A nanobody against a Micromonospora anti-anti-sigma factor

Our target was an anti-anti-sigma regulatory factor from Micromonospora, or possibly one domain of it: MTPPPPPRRLALVEVRIDEDDLHQLRETRACLDRLLALRPGRVEVDLSGCRRLDLAALHLLRDVHRRLAEVRAVLAVRAADPEVRRSLRAAGLEPSLPAPADQEGRVR

The starting binder was this nanobody: QVQLVESGGGLVQPGGSLRLSCAASGIIISINTSGWYRQAPGKQRELVARSTPGGSTEYADSVKGRFTISRDNDKSTVYLQMNSLKPEDTAVYYCNIELGFPGSSLQVNSWGQGTQVTVSS

In silico complex, binder last:
Amino acid sequence: MTPPPPPRRLALVEVRIDEDDLHQLRETRACLDRLLALRPGRVEVDLSGCRRLDLAALHLLRDVHRRLAEVRAVLAVRAADPEVRRSLRAAGLEPSLPAPADQEGRVR
Amino acid sequence: QVQLVESGGGLVQPGGSLRLSCAASGIIISINTSGWYRQAPGKQRELVARSTPGGSTEYADSVKGRFTISRDNDKSTVYLQMNSLKPEDTAVYYCNIELGFPGSSLQVNSWGQGTQVTVSS
Repeated sequence: MTPPPPPRRLALVEVRIDEDDLHQLRETRACLDRLLALRPGRVEVDLSGCRRLDLAALHLLRDVHRRLAEVRAVLAVRAADPEVRRSLRAAGLEPSLPAPADQEGRVR
Repeated sequence: QVQLVESGGGLVQPGGSLRLSCAASGIIISINTSGWYRQAPGKQRELVARSTPGGSTEYADSVKGRFTISRDNDKSTVYLQMNSLKPEDTAVYYCNIELGFPGSSLQVNSWGQGTQVTVSS
């Protein structure tokens, strides 16, 4: 017997961001703002299509990270390119461990 | 405000039925592909049923003939009708919806929290 679930926020939102999206930062920010308004518990940003992140992109990601933390939600960032991963670490945005090896059913 | 709400899970005897719902209310949506996945303890999440906007459906072999995915004409709700349930169907069932936002090329997949389905005597 399972009780009716309480009202739910989105548990997980996966967003793929390519370099073209980062070149259109105003639109990308607007979309992320709308996604955060959905009150997700966890947002995973996939940057596997990116080979570098400029400062504006890093500031956007840090802003998203802060806003999620304020409501006790989680930002996880995935990246494959070594330079992108280094930039994320330098900005305090620890990239997720390589998802295939680390994701043995640990997704919340 | 938009919510993705899964409902309809529960405990049921073998041979019973359940209907799962997944509603994505409050968005102006371009819902592309939607589906249901499940994950049993110790197993990987697997596709159960998928539906495209064009009406194509795909089912895991283990559920063909017993489960039916459908969409409401209101375009915000996806259903999974589960008939002739077996203990092997016990799992957490997750709704997945690909969302489109006007004016954006961002690819967004949303997942619900999951709803437990338990089939036991």

The site combined a target strand, Leu12 to Ile17, with a helical surface carrying Asp21, Cys31, Arg34, Leu35 and Leu38. The binder's CDR3 loop paired with the strand through its backbone and reached across to the helical surface, while framework residues lay against target Leu10 and its neighbors. I number each chain sequentially, without an antibody scheme. All structures and binding effects here were computed, not measured, and could be mistaken.

Mutant 1. We begin with aspartate in place of the binder's Leu106, which sat against target Val15, Asp21 and Cys31. The prediction was that this may render the binder far less potent than the starting design. No reliable complex emerged. Presumably a negative charge was unwelcome on a largely nonpolar patch beside Asp21.

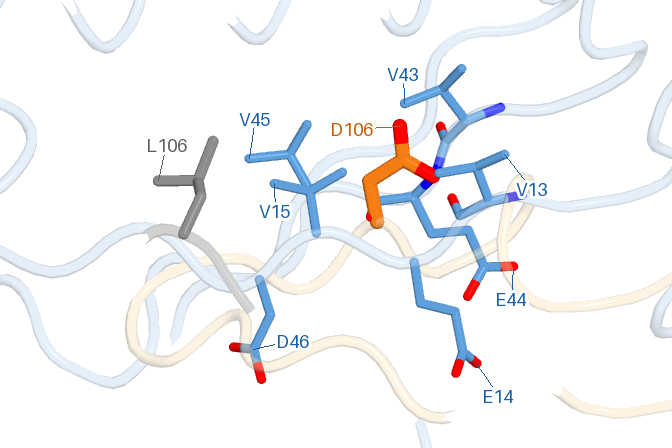
Aspartate in place of Leu106, overlaid on the earlier pose, with target Val13, Glu14 and Val15 among the residues drawn; close-ups show the old side chain gray, the new one orange and the target blue. Dashes in these pictures mark polar contacts in a single prediction; the description keeps to bonds found in a majority of the models.

Mutant 2. Next came asparagine in place of Gly103 and isoleucine in place of Val108. The glycine grazed target Glu27, and the valine grazed Val13, Glu14 and Leu35. Predicted binding after the pair: greatly improved. Asn103 still only grazed Glu27, but Ile108 settled against Val15. The pose shifted, and binder Val2 gained a backbone hydrogen bond with target Leu38, while binder Leu4 left target Leu10. The extra methyl group may have filled a gap, though neither mutation was tested alone. This became the best design so far, and both mutations were carried forward.

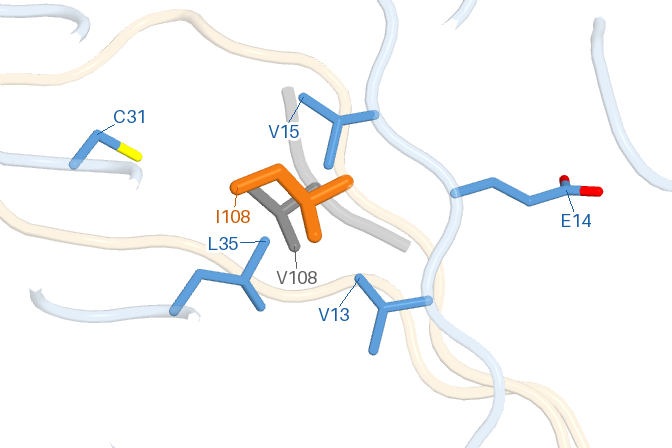
Isoleucine in place of Val108, with target Val13, Glu14, Val15, Cys31 and Leu35.

Mutant 3. Here we had tyrosine in place of Phe101 and leucine in place of Asn109. The phenylalanine lay across target Cys31, Arg34, Leu35 and Leu38, and the asparagine's backbone bonded to Glu14. Probably, in the model, the pair left the binder holding less tightly than the best design so far. Leu109 kept the backbone bond, but Tyr101 lost both target leucines. Its hydroxyl may have suited that oily surface poorly, although the two mutations share the result. Neither was kept.

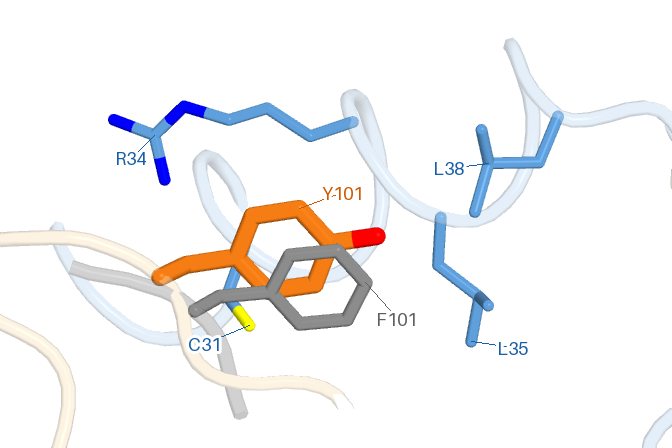
Tyrosine in place of Phe101, with target Cys31, Arg34, Leu35 and Leu38.

Mutant 4. This one had isoleucine in place of Pro102, whose backbone was hydrogen-bonded to target Arg34. The thing to know is that it sharply weakened the predicted interaction, and it was dropped. The binder found no dependable pose. Proline restricts the backbone, so it may have held the loop in shape for that bond and for neighboring Phe101.

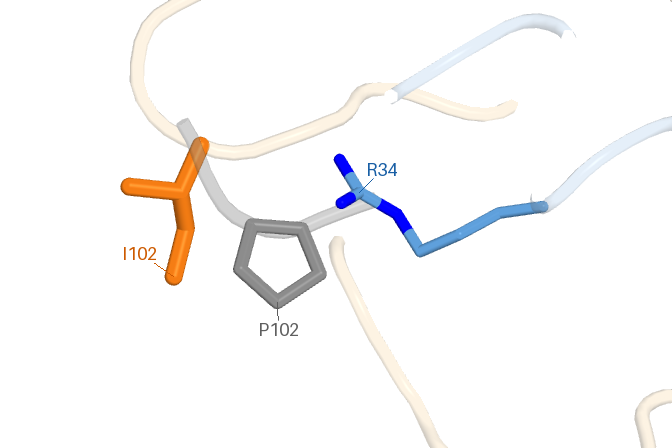
Isoleucine in place of Pro102, with target Arg34.

Mutant 5. Now take threonine in place of Phe101, the ring that covered target Cys31, Arg34, Leu35 and Leu38. By prediction, this likely disfavored complex formation. Thr101 reached only Cys31, and binder Ser104 lost its own contact there. Binder Leu106 gained contacts with target Ile17 and Asp21, but these apparently could not replace a broad ring. Phenylalanine stayed.

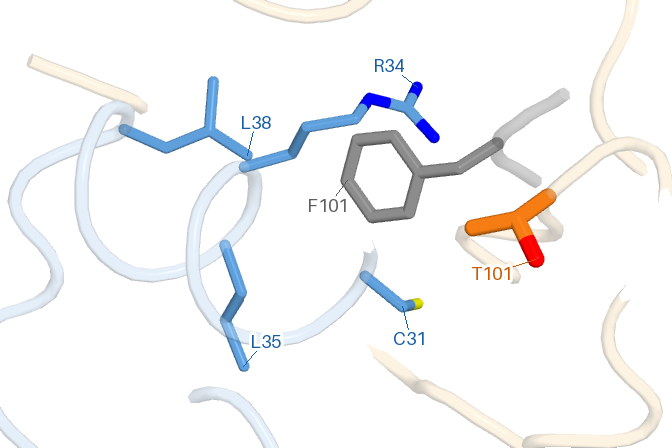
Threonine in place of Phe101, with target Cys31, Arg34, Leu35 and Leu38.

Mutant 6. At the same position on the helical surface, we had proline in place of Phe101. This may render the binder less potent than the best design so far, according to the model, and it was set aside. Pro101 also touched only target Cys31, and Ser104 again lost that contact, though binder Ile108 picked up target Leu35. Being nonpolar was seemingly not enough without the reach.

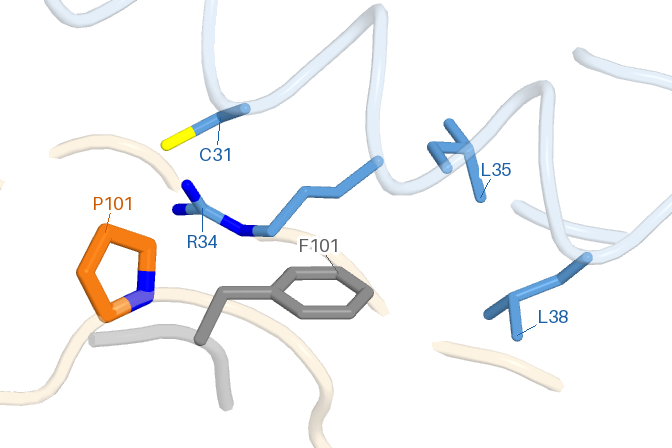
Proline in place of Phe101, with target Cys31, Arg34, Leu35 and Leu38.

Mutant 7. Leucine went in place of both Phe101, on the helical surface, and Ile108, which rested on target Val15. Computed binding after these mutations: greatly reduced. Leu108 kept Val15 and added Leu35, while Leu101 held only Arg34. Lost coverage at 101 fits the earlier mutants, but the altered branching at 108 could also have mattered. Both were discarded.

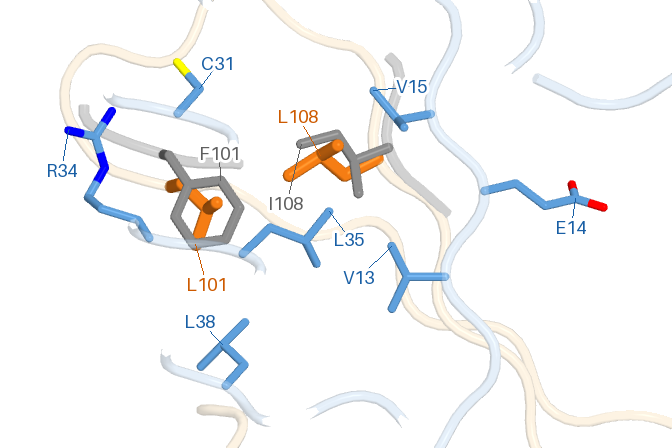
Leucines in place of Phe101 and Ile108, with target Val15, Cys31, Arg34, Leu35 and Leu38.

Mutant 8. We then had tyrosine in place of Gly26, in CDR1, and serine in place of Pro102. The glycine skimmed target Leu38, and the proline's backbone bonded to Arg34. Probably the pair left the modelled binder holding much less tightly, so neither was retained. Tyr26 found no lasting contact, and Ser102 merely brushed Arg34. The pose moved, and binder Val2 lost its backbone bond to target Leu38. A looser loop is again plausible, though the bulky tyrosine may have contributed.

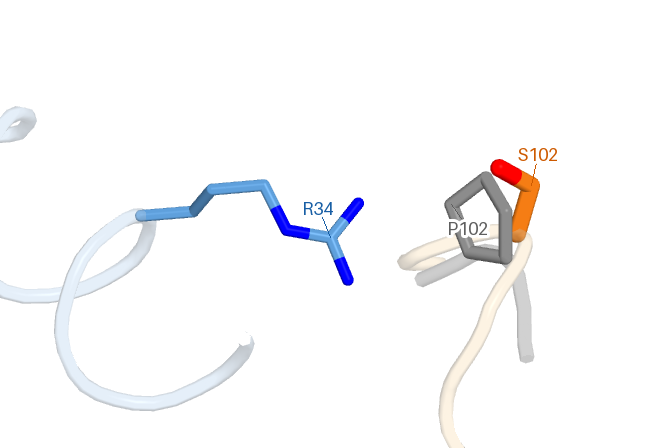
Serine in place of Pro102, with target Arg34.

Mutant 9. Consider asparagine in place of Leu106, which now nestled among target Val15, Asp21, Thr28 and Cys31. What matters is that it greatly weakened the computed interaction, and leucine stayed. No convincing pose was found. Asparagine is close to leucine in size and has no charge, which suggests that polarity alone was enough to upset this pocket.

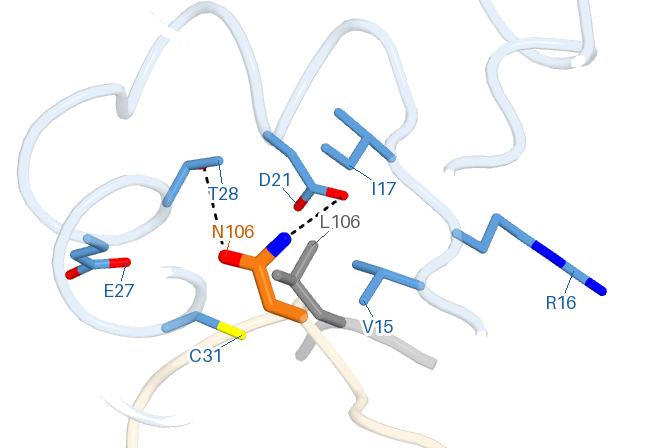
Asparagine in place of Leu106, with target Val15, Ile17, Asp21, Thr28 and Cys31.

Mutant 10. This paired alanine in place of Ser104, which touched target Cys31, with leucine in place of Asn109, backbone-bonded to Glu14. In the prediction, the pair likely disfavored complex formation strongly, and it was not kept. No trustworthy pose remained to explain why. Leu109 had preserved its backbone bond in mutant 3, so the serine's hydroxyl may have helped shape the loop, but that was not isolated.

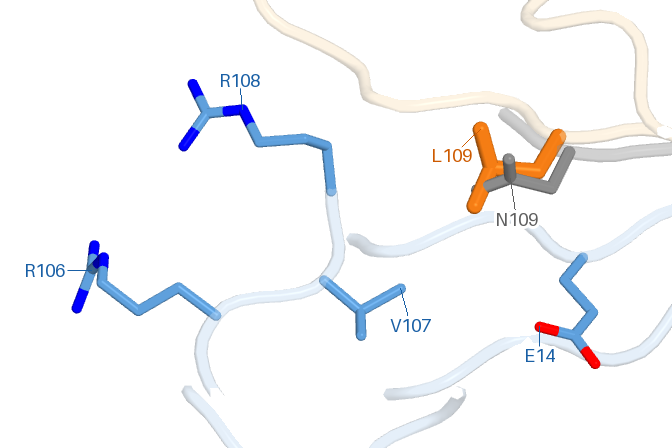
Leucine in place of Asn109, with target Glu14, Arg106, Val107 and Arg108.

Mutant 11. Here it was lysine in place of Gln107, whose backbone paired with target Arg16. The model indicated that this may render the binder more potent than the best design so far. The backbone bond persisted, and binder Val2 gained contacts with target Ala11 and Pro40. The lysine itself made no new contact, so the structure offered no clear reason. Lys107 was carried forward in the new best design so far.

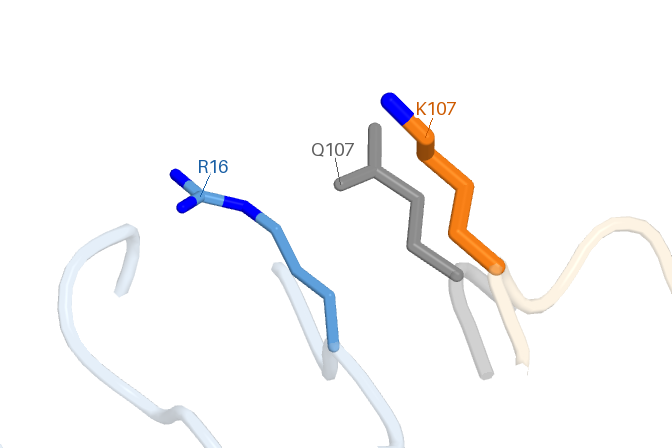
Lysine in place of Gln107, with target Arg16.

Mutant 12. Next were histidine in place of Asn103, which skimmed target Glu27, and glutamate in place of Leu106, which lay against Asp21, Thr28 and Cys31. Expected binding after the pair: greatly reduced. The complex could not be placed reliably, and both were dropped. Another acid beside Asp21 was the likelier cause, given mutant 1, though the histidine's part is unknown.

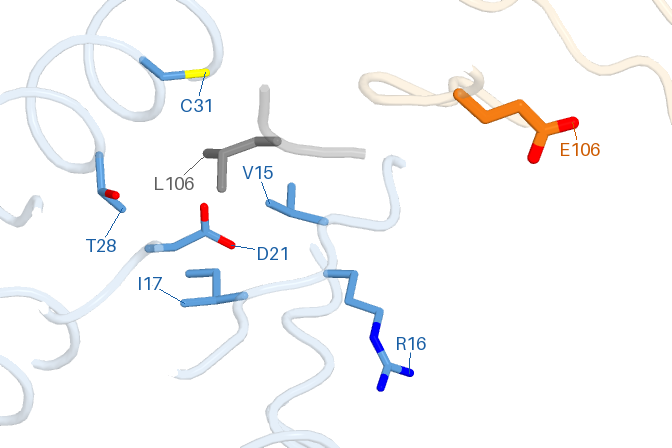
Glutamate in place of Leu106, overlaid on the earlier pose, with target Val15, Ile17, Asp21, Thr28 and Cys31.

Mutant 13. This was aspartate in place of Asn109, the backbone partner of target Glu14. Probably it left the binder holding far less tightly, as computed, and it was set aside. Asp109 kept the backbone bond and formed a salt bridge with the target's Arg106, but sat close to the like charge of Glu14. The pose shifted, and binder Val2 lost its hold on target Ala11. Repulsion or that rearrangement may have been costly in this particular sequence.

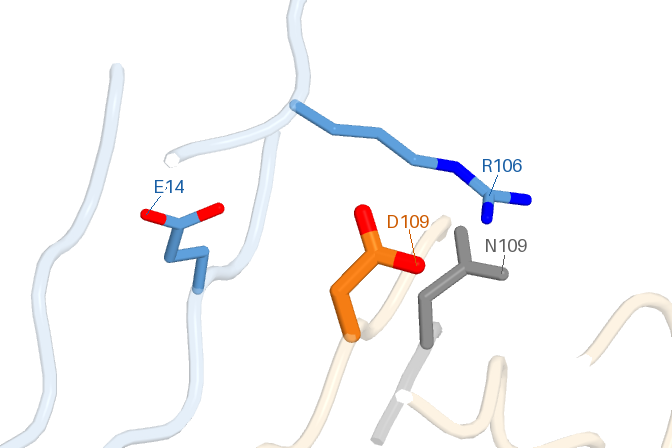
Aspartate in place of Asn109, with target Glu14 and Arg106.

Mutant 14. We had tryptophan in place of Gly26, at the edge of target Leu38, and isoleucine in place of Ser104, on Cys31. The point here is that the pair greatly weakened the predicted interaction, and neither was kept. Trp26 did lie against Leu38, and Ile104 retained Cys31. But binder Gln1 lost target Leu10 and Arg39, and Val2 lost its backbone bond to Ala11. The added bulk may have displaced the binder's N-terminus.

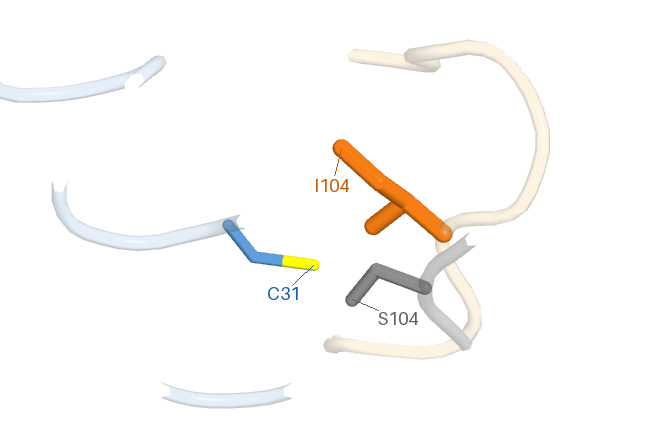
Isoleucine in place of Ser104, with target Cys31.

Mutant 15. Now came glycine in place of Leu106, in its pocket by target Thr28 and Cys31, and threonine in place of Ile108, on Val15. The pair likely disfavored complex formation, by a wide margin in the model, and was discarded. No credible pose appeared. Removing one nonpolar side chain and making the other polar presumably stripped away much of the hydrophobic contact.

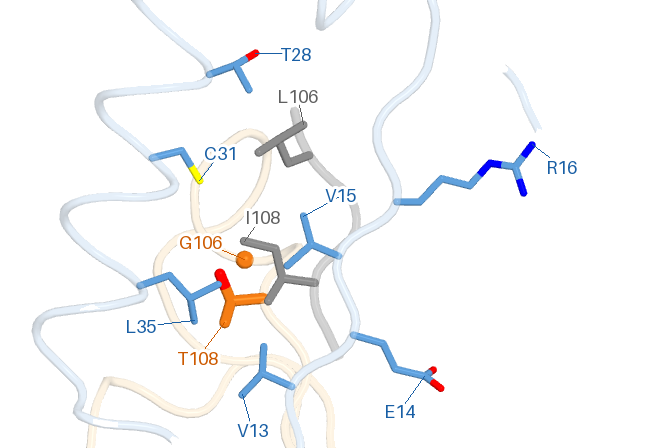
Glycine in place of Leu106 and threonine in place of Ile108, overlaid on the earlier pose, with target Val15, Thr28, Cys31 and Leu35.

Mutant 16. This combined arginine in place of Asn32, a CDR1 residue with no regular target contact, and aspartate in place of Asn109, backbone-bonded to target Glu14. The pair was predicted to render the binder more potent than the best design so far. Arg32 stayed off the target, and Asp109 kept both its backbone bond and its nearness to Glu14's charge. Binder Leu106 added target Leu32, while Val2 lost Pro40. Only Arg32 distinguished this from mutant 13, so it changed the result with aspartate present. The contacts did not show how, though it may have offset the added charge. Both mutations were carried forward.

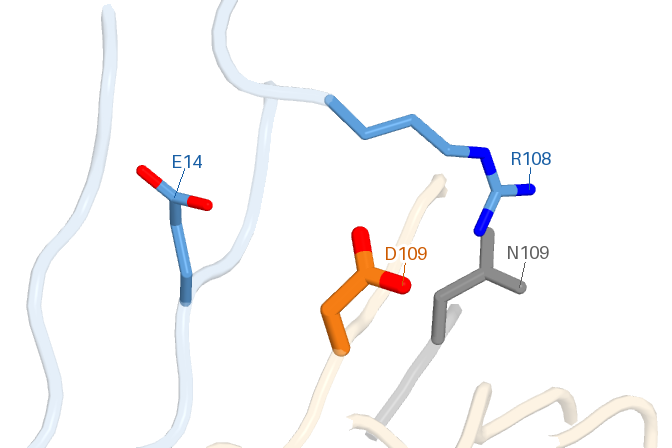
Aspartate in place of Asn109, with target Glu14 and Arg108.

Mutant 17. Then came isoleucine in place of Leu106 and valine in place of Ser110. The leucine touched target Ile17, Asp21, Thr28, Cys31 and Leu32, and the serine skimmed Ala11 through Val13. Predicted binding after the pair: about unchanged, tentatively. Ile106 kept Asp21, Thr28 and Cys31, and Val110 rested on Val13, but binder Pro102 lost its bond to target Arg34. Gains and losses may have cancelled, and the best design so far stood.

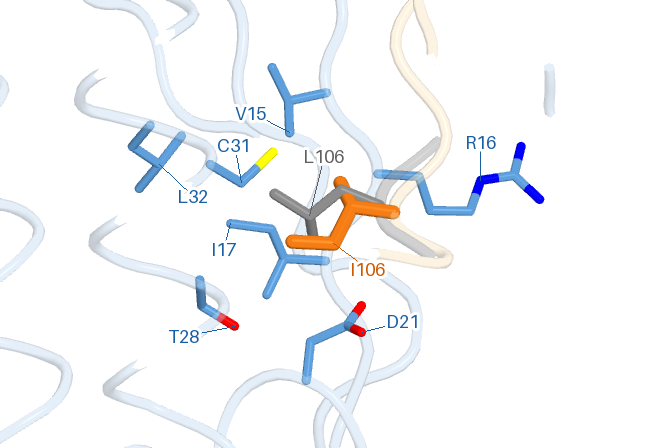
Isoleucine in place of Leu106, with target Ile17, Asp21, Thr28, Cys31 and Leu32.

Mutant 18. Here we had tyrosine in place of Arg50, a CDR2 residue with no lasting target contact, and proline in place of Leu106, in that same pocket. Probably the modelled binder held about as tightly as before, and neither was adopted. Tyr50 stayed off the target, while Pro106 met Val15, Ile17, Thr28 and Cys31. Binder Ile27 and Leu99 gained contacts, Phe101 lost some, and Pro102 lost its Arg34 bond. The pocket apparently accepted more than one nonpolar shape.

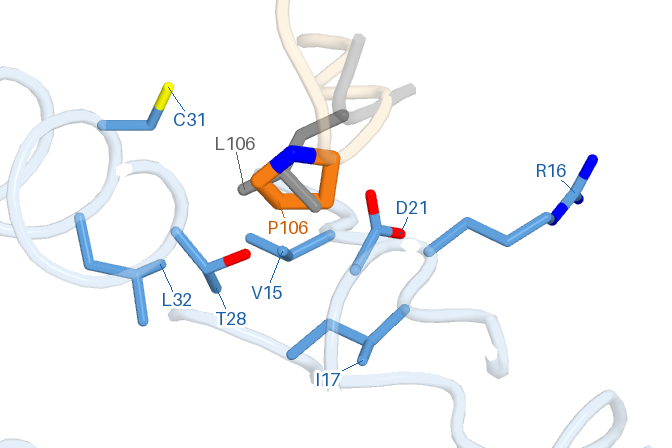
Proline in place of Leu106, with target Val15, Ile17, Thr28 and Cys31.

The best design overall was mutant 16, carrying Arg32, Asn103, Lys107, Ile108 and Asp109. It had a confidently modelled interface and far better predicted binding than the start: QVQLVESGGGLVQPGGSLRLSCAASGIIISIRTSGWYRQAPGKQRELVARSTPGGSTEYADSVKGRFTISRDNDKSTVYLQMNSLKPEDTAVYYCNIELGFPNSSLKIDSWGQGTQVTVSS

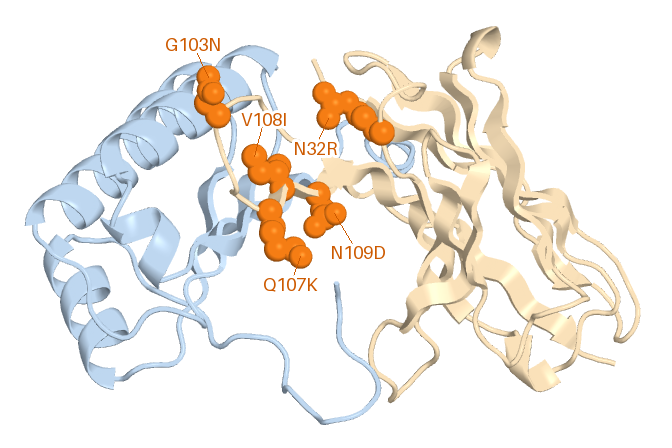
The final complex, with the target pale blue, the binder pale orange and side chains that differ from the start as orange spheres.

So what did this target want? The predictions favored a binder that paired its backbone with the target strand, through positions 107, 109 and 111 to Arg16, Glu14 and Leu12. Beside that, they favored nonpolar side chains: phenylalanine at 101 across the helical surface, isoleucine at 108 on Val15 and Leu35, and leucine at 106, where isoleucine and proline were tolerated in double mutants. They also favored keeping Pro102 by target Arg34, Ser104 by Cys31, and the N-terminus against Ala11 and Leu38, while the untested Ser105 supplied a hydrogen bond to Asp21. Lysine at 107 helped, and aspartate at 109 was favored only alongside Arg32.

The things to avoid, by these predictions, were a polar or missing side chain at 106, a smaller one at 101, replacement of Pro102 and, less certainly, a large ring at 26.